# An antibody Fv against a Bacillaceae cytosolic protein

The target is a cytosolic protein from the bacterial family Bacillaceae, and the sequence shown may be just one domain of it. The site comprises a helix, the loop and strand that follow it, and a second helical patch near the C-terminus.

Target sequence: MNRFKKQCETSDNHKEPELRTRYYKANFQQVFQTVEKILGTDPSVTVVSISSEHGEISAETHDGIPAFLVVTVITLRPYETAVDILLSSEKFYIAGAYPIIKNKVSDLYSKLGESLPAAGSGKYGN

Starting Fv: VH: QVQLQESGPGLVAPSQSLSITCTVSGFSLTSYAVNWVRQPPGKGLEWLGMIYNSGTAYYNSALKSRLSISKDNSKSQVFLKMNSLHTDDTARYYCAREYENGMDYWGQGTTVTVSS VL: DIVLTQSPASLSASVGETVTITCRASGNIYNGLAWYQQKQGKSPQLLVYYASKLADGVPSRFSGSGSGTQYSLKINSLQPDDFGSYYCQHSSAIPYTFGGGTKLEIK

The two are predicted to dock like this:
Amino acid sequence: MNRFKKQCETSDNHKEPELRTRYYKANFQQVFQTVEKILGTDPSVTVVSISSEHGEISAETHDGIPAFLVVTVITLRPYETAVDILLSSEKFYIAGAYPIIKNKVSDLYSKLGESLPAAGSGKYGN
Amino acid sequence: QVQLQESGPGLVAPSQSLSITCTVSGFSLTSYAVNWVRQPPGKGLEWLGMIYNSGTAYYNSALKSRLSISKDNSKSQVFLKMNSLHTDDTARYYCAREYENGMDYWGQGTTVTVSS
Amino acid sequence: DIVLTQSPASLSASVGETVTITCRASGNIYNGLAWYQQKQGKSPQLLVYYASKLADGVPSRFSGSGSGTQYSLKINSLQPDDFGSYYCQHSSAIPYTFGGGTKLEIK
């Protein structure tokens, strides 16, 4: 694990299983509104932009290390919607930023899983 | 100390508009979402709508066409506007802060009476 | 919209008794349920959020439970201060809704 990476981005083929793209048995609107609620009611988050047309929300996070967040929501099929998360720190940290930003990405997926019916992760990469 | 306080007109005539201001202190509106809830005399609680820390607002489905929620972050104020009032809109109106899927702090509420 | 059906609508009980109030949702709310207490003439106060988490300062004789569409608030060993109205409310989706309330009265 490279603890000094300043960026954590999920993908279908990510080597770390917990960072593989998550899929939900829900339509675009259900998933996008859930992401918007989680971010819009979180006091550690300042939403920067919302584009429902592009399925994208960007934000600044302020808990622990400051970071920039992008959540991307893409519907593949009527009830199969993917969520990808990018979280990046602009500052160097002596203990390394990657474990912290990775945990923040995993926590966001955990909150989504508590609110949406899961369809799997890394579906198209395996 | 977290506080919310509602300020409204008290008495309003039917067909007119209602405007209520929620003034908050002890927290930032850029960090917390705020809900609006009303309670008619002797009845239960009814959710009216909310505004996220981002400024996006959502409304009760039955009242959506008559409601508007906005805020001024620099003044620490959230605004509720309701058009086309009728007597069924008589209620105590509350604003409440949201934290972790609960409304953890409430204002004392302001009573609005809609009567000719 | 998710409808919350709260029961019973009213309940009489004595100090020291244990009572249970239920809240049934018309669809899965994924533990996004809160319970509020409202004493006469006062604002509601949060008791439980996320189905089972106790709000700060709430006595441990209050507990929430449930999942899916069925949730409960249990009050062990009732105290005089516990009498009033209780509401459930979901926040799992827009719009939020409240249950119809339960009035808890002294016997």

Antibody residues are labelled HC (heavy chain) or LC (light chain), and unlabelled residues belong to the target. Numbering runs sequentially along each chain. All structures and outcomes here come from a structural model and are plausible predictions, untested by experiment. Each mutant is built on the best design so far, called the baseline, and compared with it.

## The Pro43 loop and the Glu114 patch

The first mutant is HC Tyr32→Thr in CDR-H1, where the tyrosine rests against the target's Pro43. Compared with the baseline, this substitution is predicted to reduce affinity sharply. The model finds no reliable placement for the mutant, so its contacts are unknown. Aromatic rings stack well on proline, and a short, branched threonine probably cannot supply that surface. The tyrosine stays.

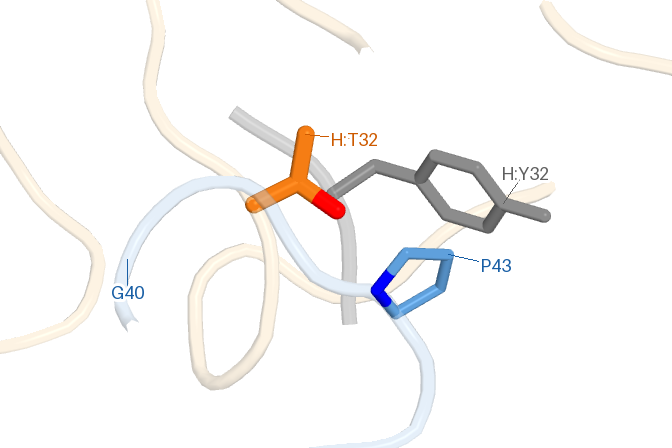
HC Tyr32→Thr near Gly40 and Pro43, with the old side chain in gray, the new one in orange and target residues in blue. Each close-up shows one of several predicted models, with close polar atoms joined by dashes; the text counts only contacts that most of the models share.

HC Tyr32→Leu replaces the same ring against Pro43. In the model, this substitution strongly disfavors binding, and the baseline stands. Again the bound arrangement is uncertain. Leucine is larger and greasier than threonine, so the two results suggest that hydrophobicity alone is insufficient and that the shape or reach of tyrosine matters.

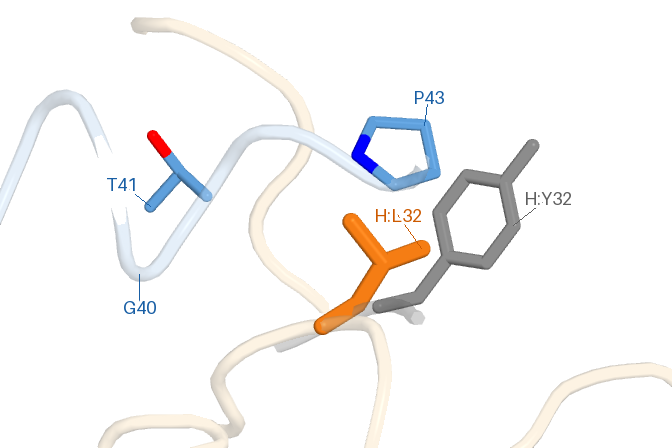
HC Tyr32→Leu with the target's Gly40, Thr41 and Pro43.

The next mutant pairs HC Ser31→Phe in CDR-H1 with LC Tyr30→Asn in CDR-L1. The serine touches Pro43, while the tyrosine lies against Ser115. The predicted effect of the pair is to improve binding, and both substitutions enter the baseline.

HC Phe31 keeps the Pro43 contact, plausibly covering the proline better. LC Asn30 sits against Glu114 and hydrogen-bonds to its backbone, a role that suits a small amide near the end of a helix. Either change could account for the gain, since neither is tested alone.

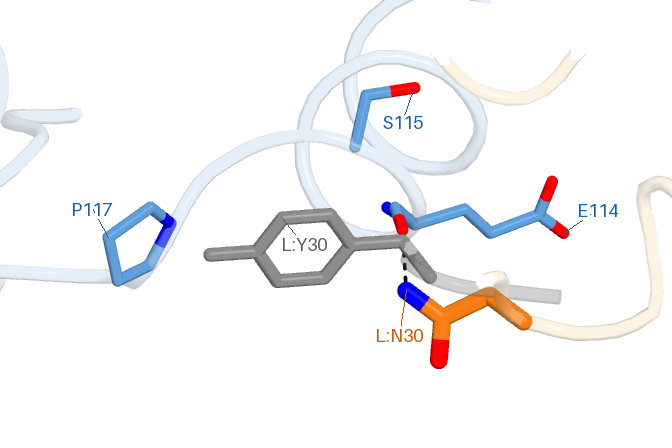
LC Tyr30→Asn with the target's Glu114, Ser115 and Pro117.

HC Tyr99→Asn alters a CDR-H3 ring that also leans on Pro43. Relative to the baseline, affinity is predicted to fall steeply, and the substitution is dropped. No dependable complex emerges. A likely reason is that a short polar amide offers little to the nonpolar face of proline.

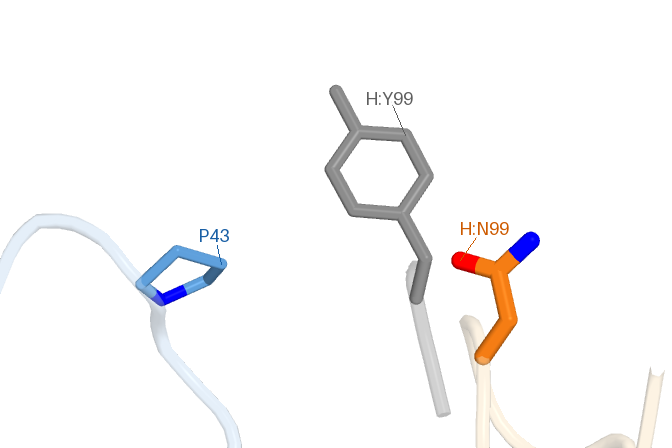
HC Tyr99→Asn beside the target's Pro43.

## The helix around Glu36 and Lys37

HC Tyr52→Asp changes a CDR-H2 residue that lies across Glu36, Lys37, Gly40 and Thr41. The substitution is computed to disfavor binding heavily, so the baseline is unchanged. The model cannot seat this mutant with confidence. Aspartate probably loses nonpolar coverage of the helix while bringing a negative charge close to Glu36.

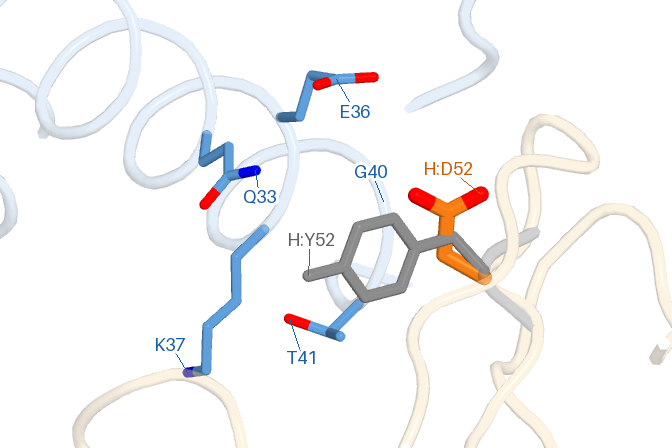
HC Tyr52→Asp, laid onto the earlier design's pose, with the target's Gln33, Glu36, Lys37, Gly40 and Thr41.

HC Asn53→Ile and HC Thr56→Asn come together in CDR-H2. In the baseline, the HC Asn53 side chain hydrogen-bonds to the backbone of Leu39, Gly40, Asp42 and Val45, and its own backbone bonds to Gly40. HC Thr56 hydrogen-bonds to Glu36. What this pair does to predicted binding is reduce it greatly, and neither substitution is kept.

The mutant has no trustworthy bound structure. Isoleucine cannot reproduce the amide's bonds to the backbone exposed where the helix ends, which is a plausible cause, but the change at HC position 56 may contribute too.

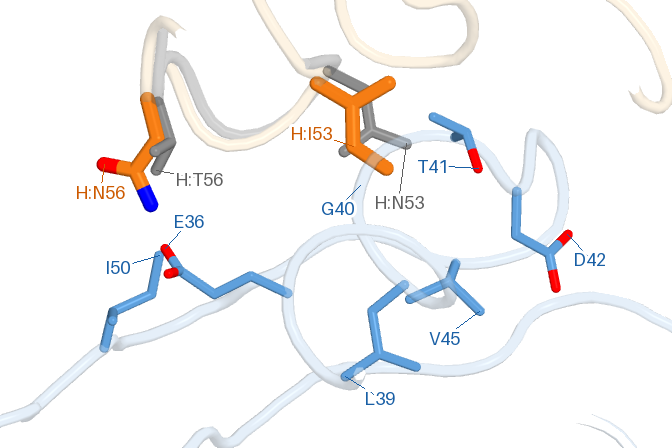
HC Asn53→Ile and HC Thr56→Asn, laid onto the earlier design's pose, with target residues including Glu36, Leu39, Gly40, Asp42 and Val45.

HC Asn101→Ile affects a CDR-H3 residue that hydrogen-bonds to Lys37 in the starting design but only grazes it in the current baseline. The mutant is predicted to have much lower affinity and is set aside. Its placement is unresolved, and so faint a contact does not explain so large a loss. Isoleucine might disturb the CDR's shape or the polar surroundings of the lysine.

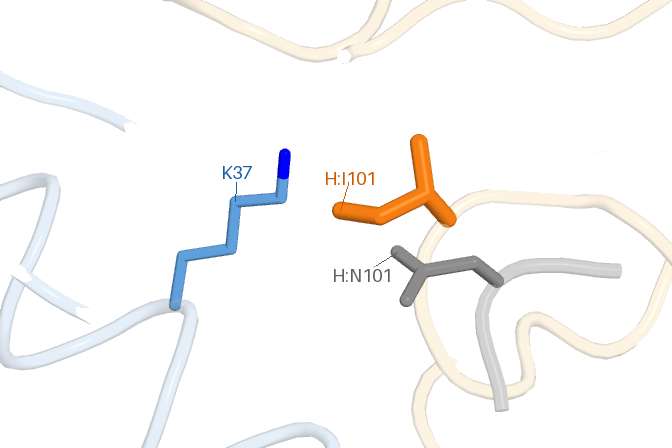
HC Asn101→Ile near the target's Lys37.

LC Tyr96→Phe removes the hydroxyl from a CDR-L3 ring that presses against Lys37. This substitution strongly disfavors modelled binding, and the tyrosine is retained. The model yields no convincing complex. Ring contact alone cannot explain the result, because phenylalanine keeps the ring. The hydroxyl may help accommodate the lysine's charge or support the neighboring antibody loops.

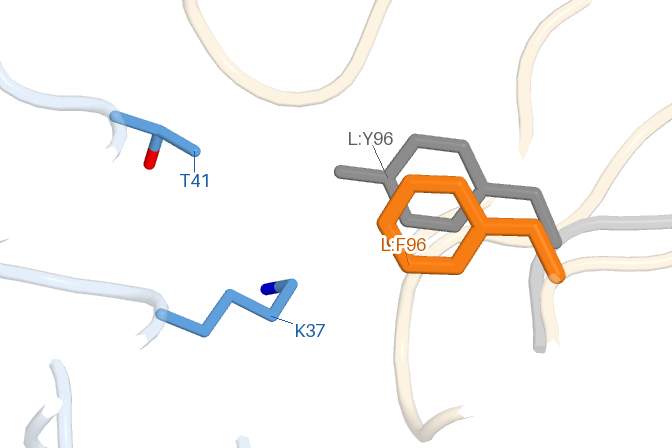
LC Tyr96→Phe with the target's Lys37 and Thr41.

## CDR-H3 and CDR-H2 along the loop and helix

HC Tyr99→Phe makes the same chemical change at a ring that contacts Pro43. Its predicted effect on binding is essentially nothing, and the baseline keeps tyrosine. Phenylalanine still rests on the proline. Together with the asparagine mutant, this suggests that the ring does the work here and the hydroxyl is dispensable, unlike at LC position 96.

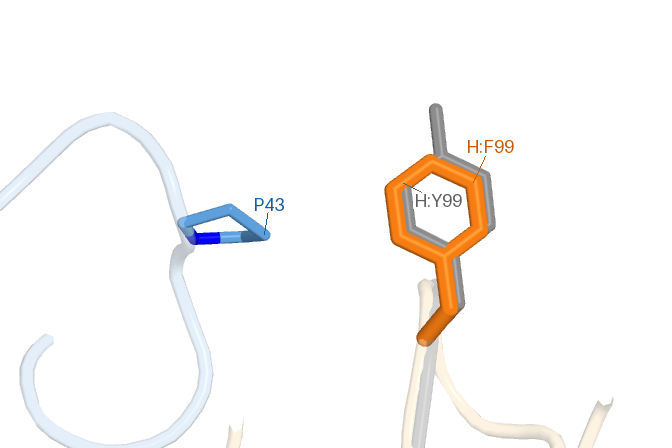
HC Tyr99→Phe beside the target's Pro43.

HC Tyr58→Met replaces a CDR-H2 residue that hydrogen-bonds to Glu36. Compared with the baseline, it is predicted to enhance affinity, and it is carried forward. Methionine gives up the hydrogen bond and settles against Gln33, while LC Ile94 gains a contact with Lys37. A flexible side chain may let the helix fit more closely against both antibody chains, outweighing the lost bond.

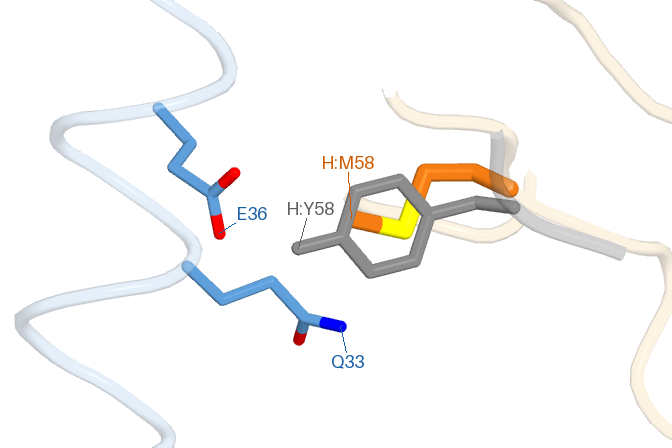
HC Tyr58→Met with the target's Gln33 and Glu36.

HC Asn53→Met exchanges the amide that bonds to the backbone of Leu39, Gly40, Asp42 and Val45, this time with no accompanying change. The substitution is expected to disfavor binding severely, so asparagine remains. No bound geometry can be assigned with confidence. Methionine, like isoleucine, has no side-chain hydrogen-bond donor, which supports the inference that these backbone bonds anchor the antibody.

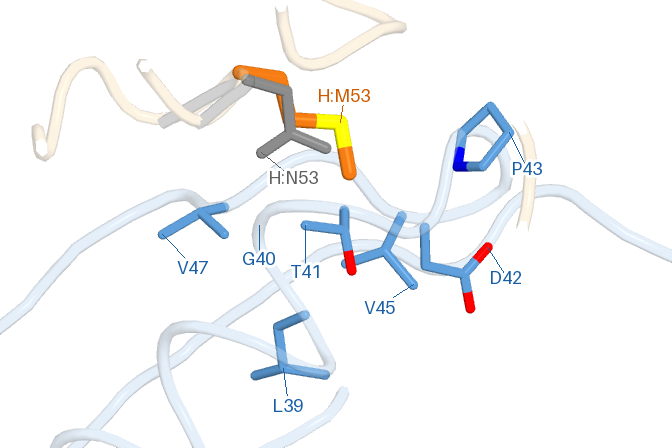
HC Asn53→Met, laid onto the earlier design's pose, with target residues including Leu39, Gly40, Asp42 and Val45.

HC Tyr52→Leu revisits the ring spanning Glu36, Lys37, Gly40 and Thr41. What this mutant does to computed binding is improve it, and it becomes the baseline.

Leucine touches Glu36, Lys37 and Gly40 but no longer Thr41. Elsewhere, new packing appears between HC Met58 and Lys37, LC Tyr50 and Glu114, and LC Ile94 and Gln33, while HC Asn53 loses its bond to Leu39. Read alongside the aspartate mutant, this suggests that the position needs nonpolar surface, and that a more compact side chain lets its neighbors draw closer.

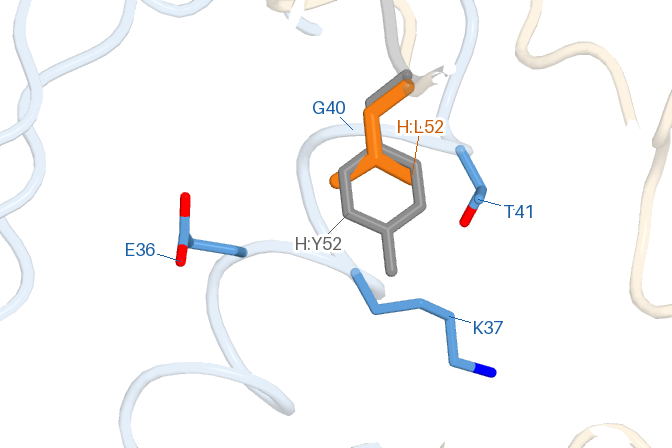
HC Tyr52→Leu with the target's Glu36, Lys37, Gly40 and Thr41.

## The LC loops and CDR-H1

LC Ile29→Thr changes a CDR-L1 residue that just brushes Glu114. The substitution is predicted to leave affinity about the same, and the baseline keeps isoleucine. Threonine makes no consistent contact with the target, so this side chain probably contributes little to the interface.

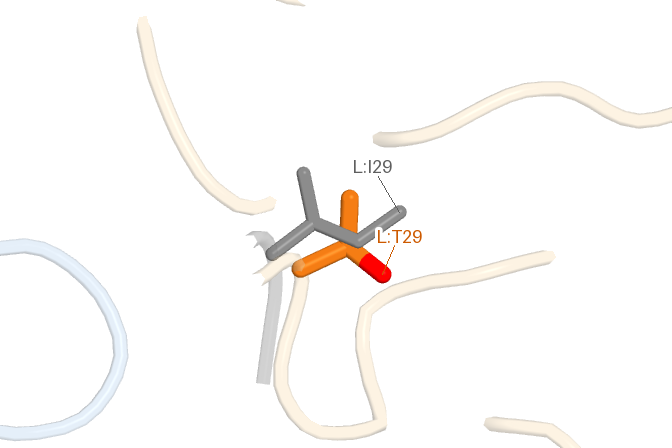
LC Ile29→Thr, with no target residue close enough to be drawn.

HC Tyr32→Gly is combined with LC Ser91→Thr. The tyrosine lies on Pro43, and the serine, in CDR-L3, hydrogen-bonds to Lys37 through its own backbone. Together the substitutions disfavor binding in the model, and neither is adopted.

LC Thr91 preserves the backbone bond, whereas HC Gly32 has no lasting contact with the target. Losing the ring is the likelier cause, given the other mutants at HC position 32, although the two effects cannot be separated. The contacts do not explain why this loss is milder than those earlier ones, which arise from a different baseline.

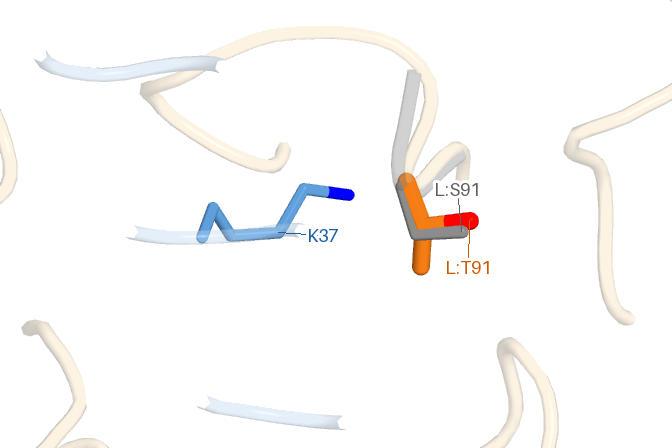
LC Ser91→Thr beside the target's Lys37.

## The whole interface

The best design carries HC Ser31→Phe, HC Tyr52→Leu, HC Tyr58→Met and LC Tyr30→Asn. It is predicted to bind far better than the starting Fv, and its interface is modelled with confidence.

Final Fv: VH: QVQLQESGPGLVAPSQSLSITCTVSGFSLTFYAVNWVRQPPGKGLEWLGMILNSGTAMYNSALKSRLSISKDNSKSQVFLKMNSLHTDDTARYYCAREYENGMDYWGQGTTVTVSS VL: DIVLTQSPASLSASVGETVTITCRASGNINNGLAWYQQKQGKSPQLLVYYASKLADGVPSRFSGSGSGTQYSLKINSLQPDDFGSYYCQHSSAIPYTFGGGTKLEIK

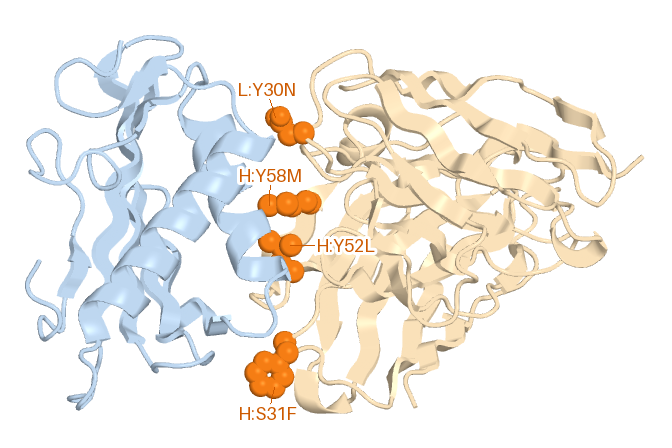
The whole final complex, with the target in pale blue, the antibody in pale orange and the side chains that differ from the start as orange spheres.

Around the target's Pro43, the predictions favor aromatic rings: tyrosine at HC position 32 and either tyrosine or phenylalanine at HC position 99. HC Phe31 fits this pattern, though it shares its credit with LC Asn30, which joins LC Tyr50 in engaging Glu114.

Along the helix from Gln33 to Thr41, they favor the nonpolar, nonaromatic side chains of HC Leu52 and HC Met58, with the amide of HC Asn53 bonding to the backbone at Gly40 and Asp42. Near Lys37, they favor keeping HC Asn101 and the hydroxyl of LC Tyr96. HC Thr56 retains its bond to Glu36, although its importance is not tested alone.

The changes to avoid, on these predictions, are small or aliphatic replacements for the rings on Pro43, a negative charge at HC position 52, and the loss of polar groups at HC positions 53 and 101 or LC position 96.